The helices and connecting loops that form this site on the large ribosomal subunit protein bL28 pose a problem of mixed chemistry. Basic and acidic side chains lie among small hydrophobic patches and exposed backbone, so a binder must cover the nonpolar surface while compensating the polar groups it takes away from water.

The target sequence is: MARRCELTGKGTQTGHLVSHSNHKTKTVFRPNLVNVTLQSDALGRSIRLRVSANALRTVDHRGGLDAFLVKAPAGELSPGALILKRDIEKKLAAN

The starting binder is an antibody Fv: VH: QVQLQESGAEVMKPGASVKISCKATGYTFTLIAIEWMKQRPGGGLEYIGEIYPKNGITYYNEKFKGKATFTADTSSNTAYMQLSSLTSEDSAVYYCARLISASGYWGQGTTLTVSS VL: DIELTQSPATLSVTPGDSVSLSCRASQSVSMDLHWYQQKSHEPPRLLIKYISELESGIPSRFSGSGSGTDFTLSINSVETEDFGMYFCGQRRSWLLTFGGGTKLEIK

Residues are numbered sequentially along each chain; those called heavy or light belong to the antibody. Every effect comes from comparing predicted complexes, so structures and outcomes alike are computed, not measured. Each design is made from, and judged against, the best so far, called the reference.

The first design combines heavy L31R and I57N. The leucine, in CDR-H1, only grazes target D41, A67 and L92, while the isoleucine, in CDR-H2, rests against target H61. Predicted binding after these mutations improves, and the design becomes the reference. Heavy R31 lies against target L92, and heavy N57 keeps the contact with target H61 while adding a hydrogen bond to its backbone. Either contact could account for the gain.

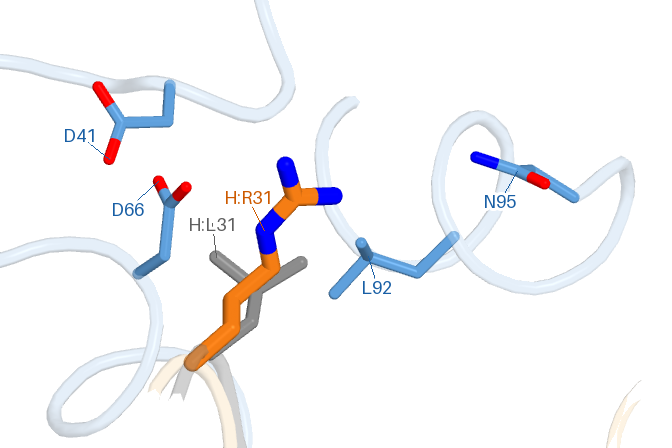
Heavy L31R near target D41, D66, L92 and N95, with the old side chain gray, the new one orange and target residues blue. Dashes in these pictures mark polar contacts in a single prediction; a bond that most other predictions lack is treated as absent in the text.

Heavy R31S next replaces the arginine that touches target L92. The predicted effect on binding is favorable, and the serine is carried forward. It merely brushes target A67; elsewhere, light R92 gains contact with target G75 and heavy N57 loses its packing against target H61. These contacts do not readily explain the gain, though a small neutral residue may be easier to accommodate at this edge.

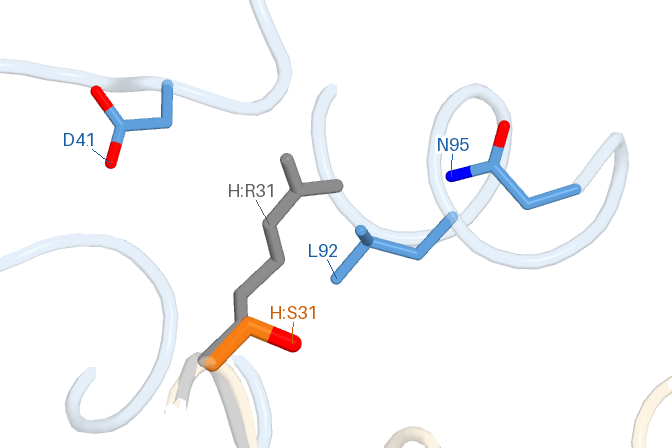
Heavy R31S with target D41, L92 and N95.

Light L96Y changes a CDR-L3 leucine that has no stable contact with the target. Modelled binding stays put, and the reference stands. The tyrosine finds no lasting partner either, which probably explains the indifference, although light R91 stops packing against target K71.

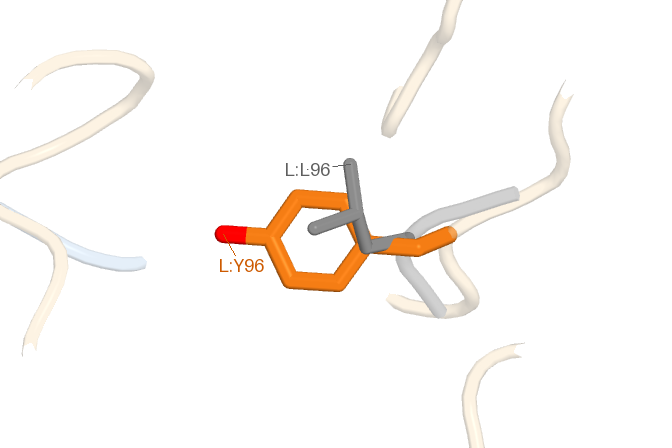
Light L96Y, with no target residue near enough to be drawn.

Light L96Y is then combined with light R91S, light R92G and heavy I100S. In the reference, light R91 presses against the like-charged target K71, light R92 touches target G75 and pairs with E76, and heavy I100 contacts target V70, E89 and L92. In this variant, predicted recognition of the target is better, and all four mutations are kept. Light Y96 now lies along target K71 and hydrogen bonds to its backbone. Light S91 and G92 just reach target P73, and heavy S100 retains only target V70. Relief of repulsion near the lysine is a plausible reason, but no single mutation is isolated.

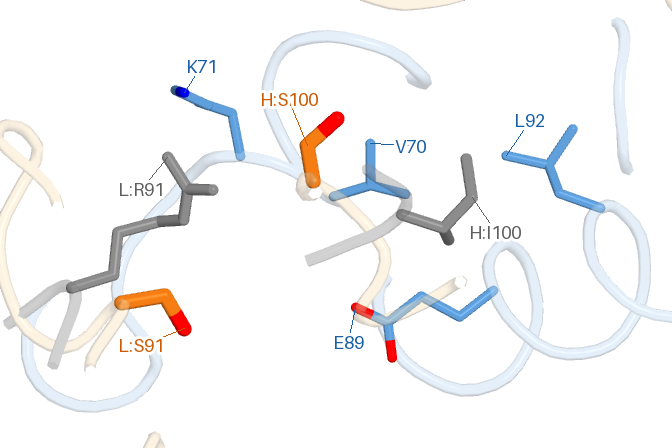
Heavy I100S and light R91S with target V70, K71, E89 and L92.

Heavy E35Y and light D32E alter two acidic residues. The glutamate forms a salt bridge with target K71; the aspartate sits against target P73 and A74 and hydrogen bonds to the A74 backbone. Given these mutations, computed binding stays level, and neither is retained. Heavy Y35 trades the salt bridge for packing against the lysine, and light E32 reproduces the aspartate's contacts, suggesting that a slightly longer carboxylate can do the same job.

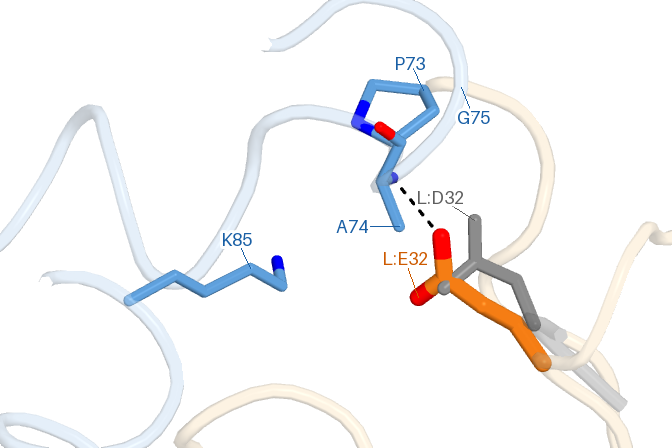
Light D32E with target P73, A74, G75 and K85.

Another design carries heavy I32F and Y52F with light M31D and W94F. Heavy I32 contacts target A67, V70 and L92, and heavy Y52 hydrogen bonds to target R62 while covering it, G63 and A67. Light M31 touches target A74, and light W94 spans target R62, F68, K71, A72 and P73, with a hydrogen bond to E76. Following these mutations, predicted binding is greatly reduced, and they are discarded. The antibody can no longer be placed reliably on the target. Lost hydrogen bonds or crowding by the new ring at heavy 32 may contribute, but the causes cannot be separated.

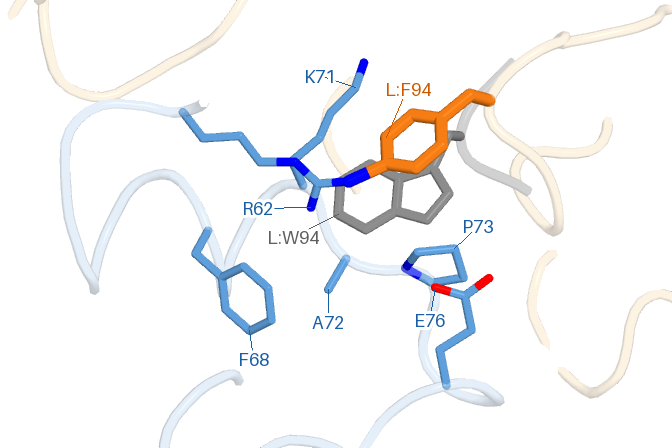
Light W94F with target R62, F68, K71, A72, P73 and E76.

Heavy N57M and light Y96E replace residues that hydrogen bond to the target backbone, at H61 and K71 respectively. Predicted binding remains comparable, leaving the reference unchanged. The methionine leans on target H61, and the glutamate forms a salt bridge with target K71 as heavy E35 loses its own. The lysine appears simply to exchange one acidic partner for another.

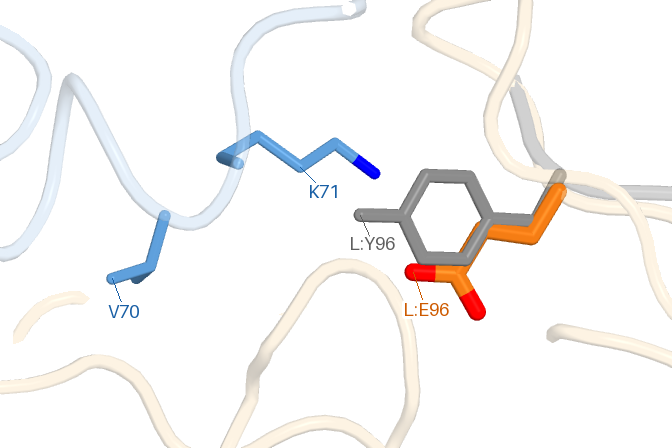
Light Y96E with target V70 and K71.

Heavy Y59Q is tested alongside light Y50D, G92V and Y96D. Heavy Y59 rests on target R62, and light Y50 lies across target R86 and E89, hydrogen bonding to the latter. Light G92 skims target P73, and light Y96 engages target K71. The predicted effect is strongly unfavorable, and the design is set aside. Light D50 and D96 form salt bridges with target R86 and K71 respectively, while heavy Q59 and light V92 make only glancing contacts. Target R62 also loses its salt bridge with heavy E50 and its packing with light W94. The new ion pairs seemingly fail to repay the lost aromatic contacts and the disruption around that arginine.

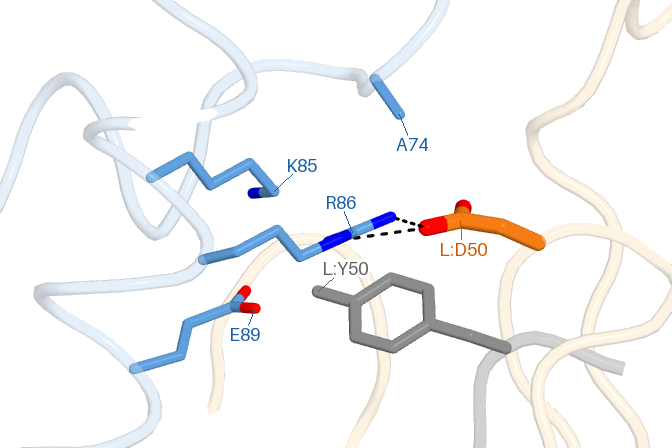
Light Y50D with target A74, K85, R86 and E89.

Heavy Y59F and light W94D change two aromatic neighbors of target R62, of which the tryptophan also covers target F68 and K71 to P73. Computed binding holds steady, and the reference is retained. Heavy F59 only grazes target K71. Light D94 takes over the salt bridge to target R62 from heavy E50 and contacts target K71, and heavy T58 gains a backbone hydrogen bond to target H61. These polar contacts may offset the loss of the large ring.

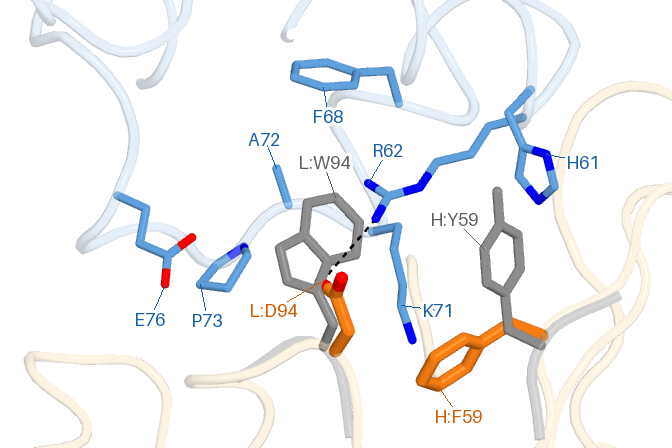
Light W94D and heavy Y59F with target H61, R62, F68, K71, A72, P73 and E76.

Light D32L, made alone, replaces the aspartate that meets target P73 and the A74 backbone. In this variant, predicted recognition is far poorer, and the mutation is rejected. No dependable bound arrangement emerges. Leucine is similar in shape but its side chain cannot accept a hydrogen bond. Since glutamate is tolerated, the likely need is for an acceptor facing the backbone NH of target A74, at the start of a short helix.

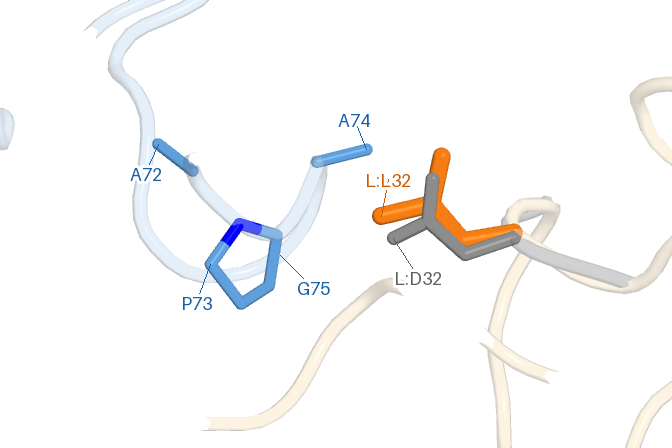
Light D32L laid onto the reference pose, with target A72, P73, A74 and G75.

Light Y96L restores the starting leucine where tyrosine packs against target K71 and bonds to its backbone. Modelled binding stays level, and the reference keeps its tyrosine. The leucine scarcely reaches the lysine, so the tyrosine's contacts appear dispensable, and the earlier fourfold mutant probably owes its gain to the other changes.

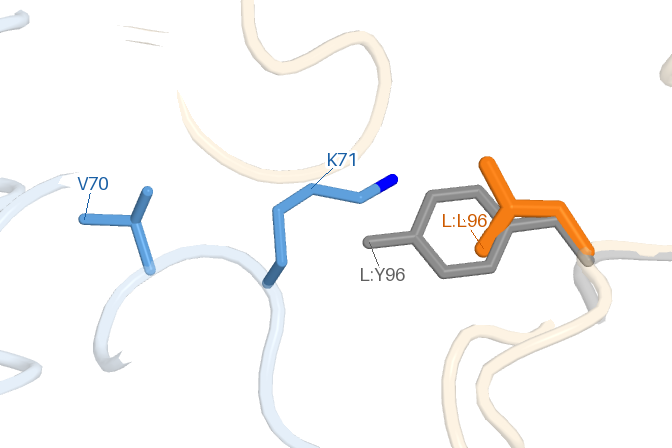
Light Y96L with target V70 and K71.

Light D32V and S93I replace the aspartate bonded to target A74 and a serine in faint contact with target P73. Following these mutations, predicted binding is sharply reduced, and neither is kept. The modelled complex is too uncertain for contacts to be assigned. The isoleucine may contribute, but valine, like leucine, offers no side-chain acceptor at light 32.

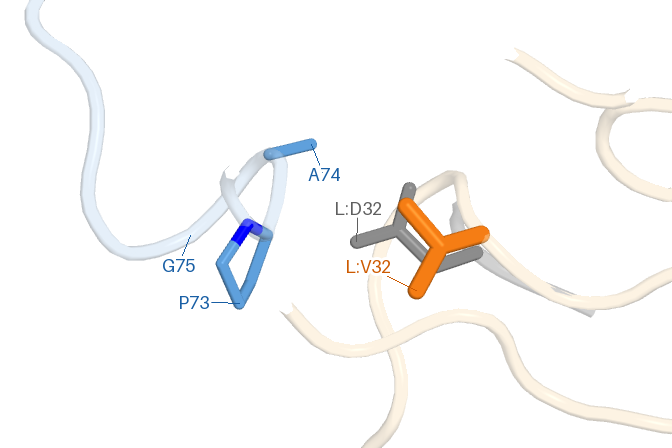
Light D32V laid onto the reference pose, with target P73, A74 and G75.

Heavy R98K and S101M are introduced with light S30G and Y96R. Heavy R98 and light S30 brush target L92 and G75 respectively, heavy S101 shares a backbone-to-backbone hydrogen bond with target V70, and light Y96 contacts target K71. Expected binding remains comparable, so the reference stands. Heavy K98 bonds to the backbone of target L92, while heavy M101 and light G30 make no lasting contact. Light R96 preserves the tyrosine's interactions despite bringing positive charge close to the lysine. Gains and losses may cancel, and like charge is evidently not always prohibitive here.

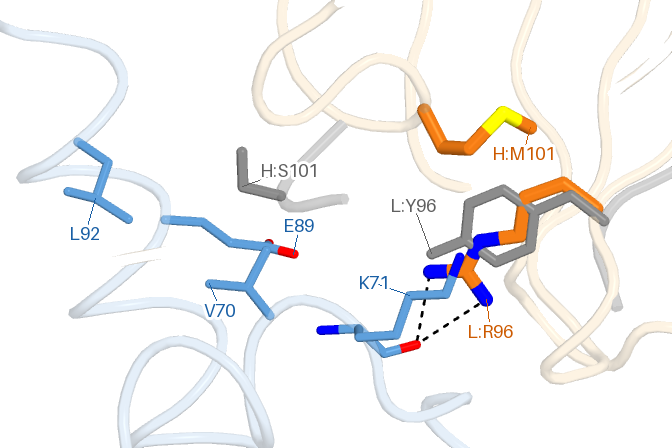
Light Y96R and heavy S101M with target V70, K71, E89 and L92.

Heavy S100I and light E53W replace a serine touching target V70 and a glutamate paired with target R86. The predicted effect is neutral, and the pair is not adopted. The isoleucine has no stable contact, and the tryptophan lies against the arginine, where aromatic packing may substitute for the salt bridge.

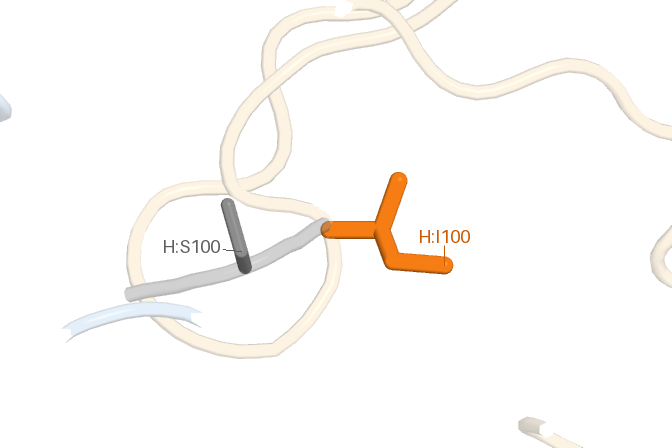
Heavy S100I, with the reference binder laid onto the new pose and no target residue near enough to be drawn.

Heavy S101V changes only the CDR-H3 serine whose backbone bonds to target V70. Computed binding stays about where it is, as does the reference. The valine makes no persistent contact and heavy S100 leaves target V70, but heavy L99 now meets target V70 and L92. The loop appears to compensate through a neighboring residue.

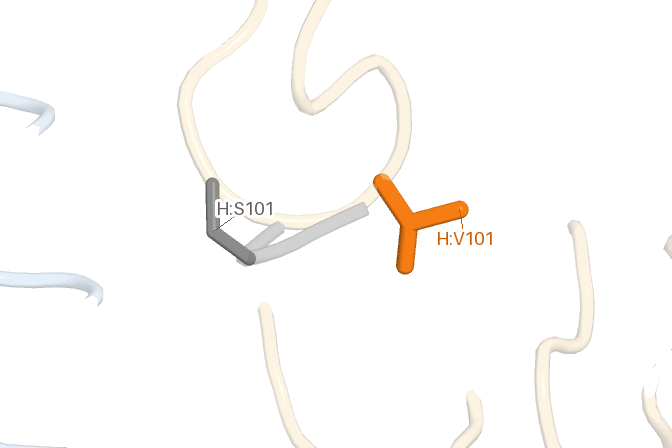
Heavy S101V, with the reference binder laid onto the new pose and no target residue near enough to be drawn.

Heavy E50Y and N57L replace a glutamate that bridges target R62 and K71 and an asparagine bonded to the target H61 backbone. Given these mutations, predicted binding drops, and they are rejected. Heavy Y50 hydrogen bonds to target R62 and touches K71, heavy L57 rests on the arginine, and heavy Y52 loses its hold on it. Neutral contacts probably replace the double salt bridge poorly, although the leucine may share responsibility.

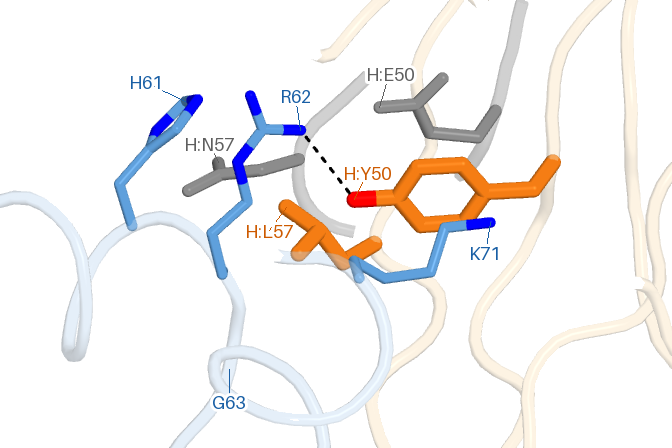
Heavy E50Y and N57L with target H61, R62, G63 and K71.

The best design overall is thus the fourth, carrying heavy L31S, I57N and I100S with light R91S, R92G and L96Y. It is predicted to bind far better than the starting Fv, and its interface is modelled with confidence.

Its sequence is: VH: QVQLQESGAEVMKPGASVKISCKATGYTFTSIAIEWMKQRPGGGLEYIGEIYPKNGNTYYNEKFKGKATFTADTSSNTAYMQLSSLTSEDSAVYYCARLSSASGYWGQGTTLTVSS VL: DIELTQSPATLSVTPGDSVSLSCRASQSVSMDLHWYQQKSHEPPRLLIKYISELESGIPSRFSGSGSGTDFTLSINSVETEDFGMYFCGQSGSWLYTFGGGTKLEIK

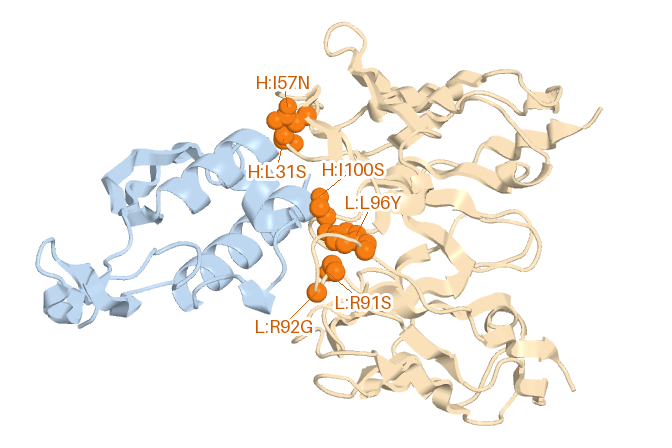
The whole complex, with the target pale blue, the binder pale orange and side chains that differ from the start as orange spheres.

The predictions favor a binder that surrounds target R62 and K71 with acidic and aromatic side chains: carboxylates at heavy 35 and 50, tyrosines at heavy 52 and 59, and tryptophan at light 94. Within this group, tyrosine at heavy 35, phenylalanine at heavy 59 and aspartate at light 94 are tolerated in the combinations tested. The clearest preference is for a carboxylate at light 32, facing the backbone of target A74. Around these, heavy I32 covers the nonpolar target A67, V70 and L92, light Y50 lies across target R86 and E89, and heavy N55 and N57 meet the backbone around target H61. Small neutral residues are favored at heavy 31 and, as part of a joint change, at light 91 and 92, whereas light 96 and heavy 100 and 101 accept varied side chains. The predictions argue most directly against an aliphatic residue at light 32. With less certainty about individual causes, they also disfavor removing the charge at heavy 50 or stripping several aromatic contacts at once, even where new salt bridges form in their place.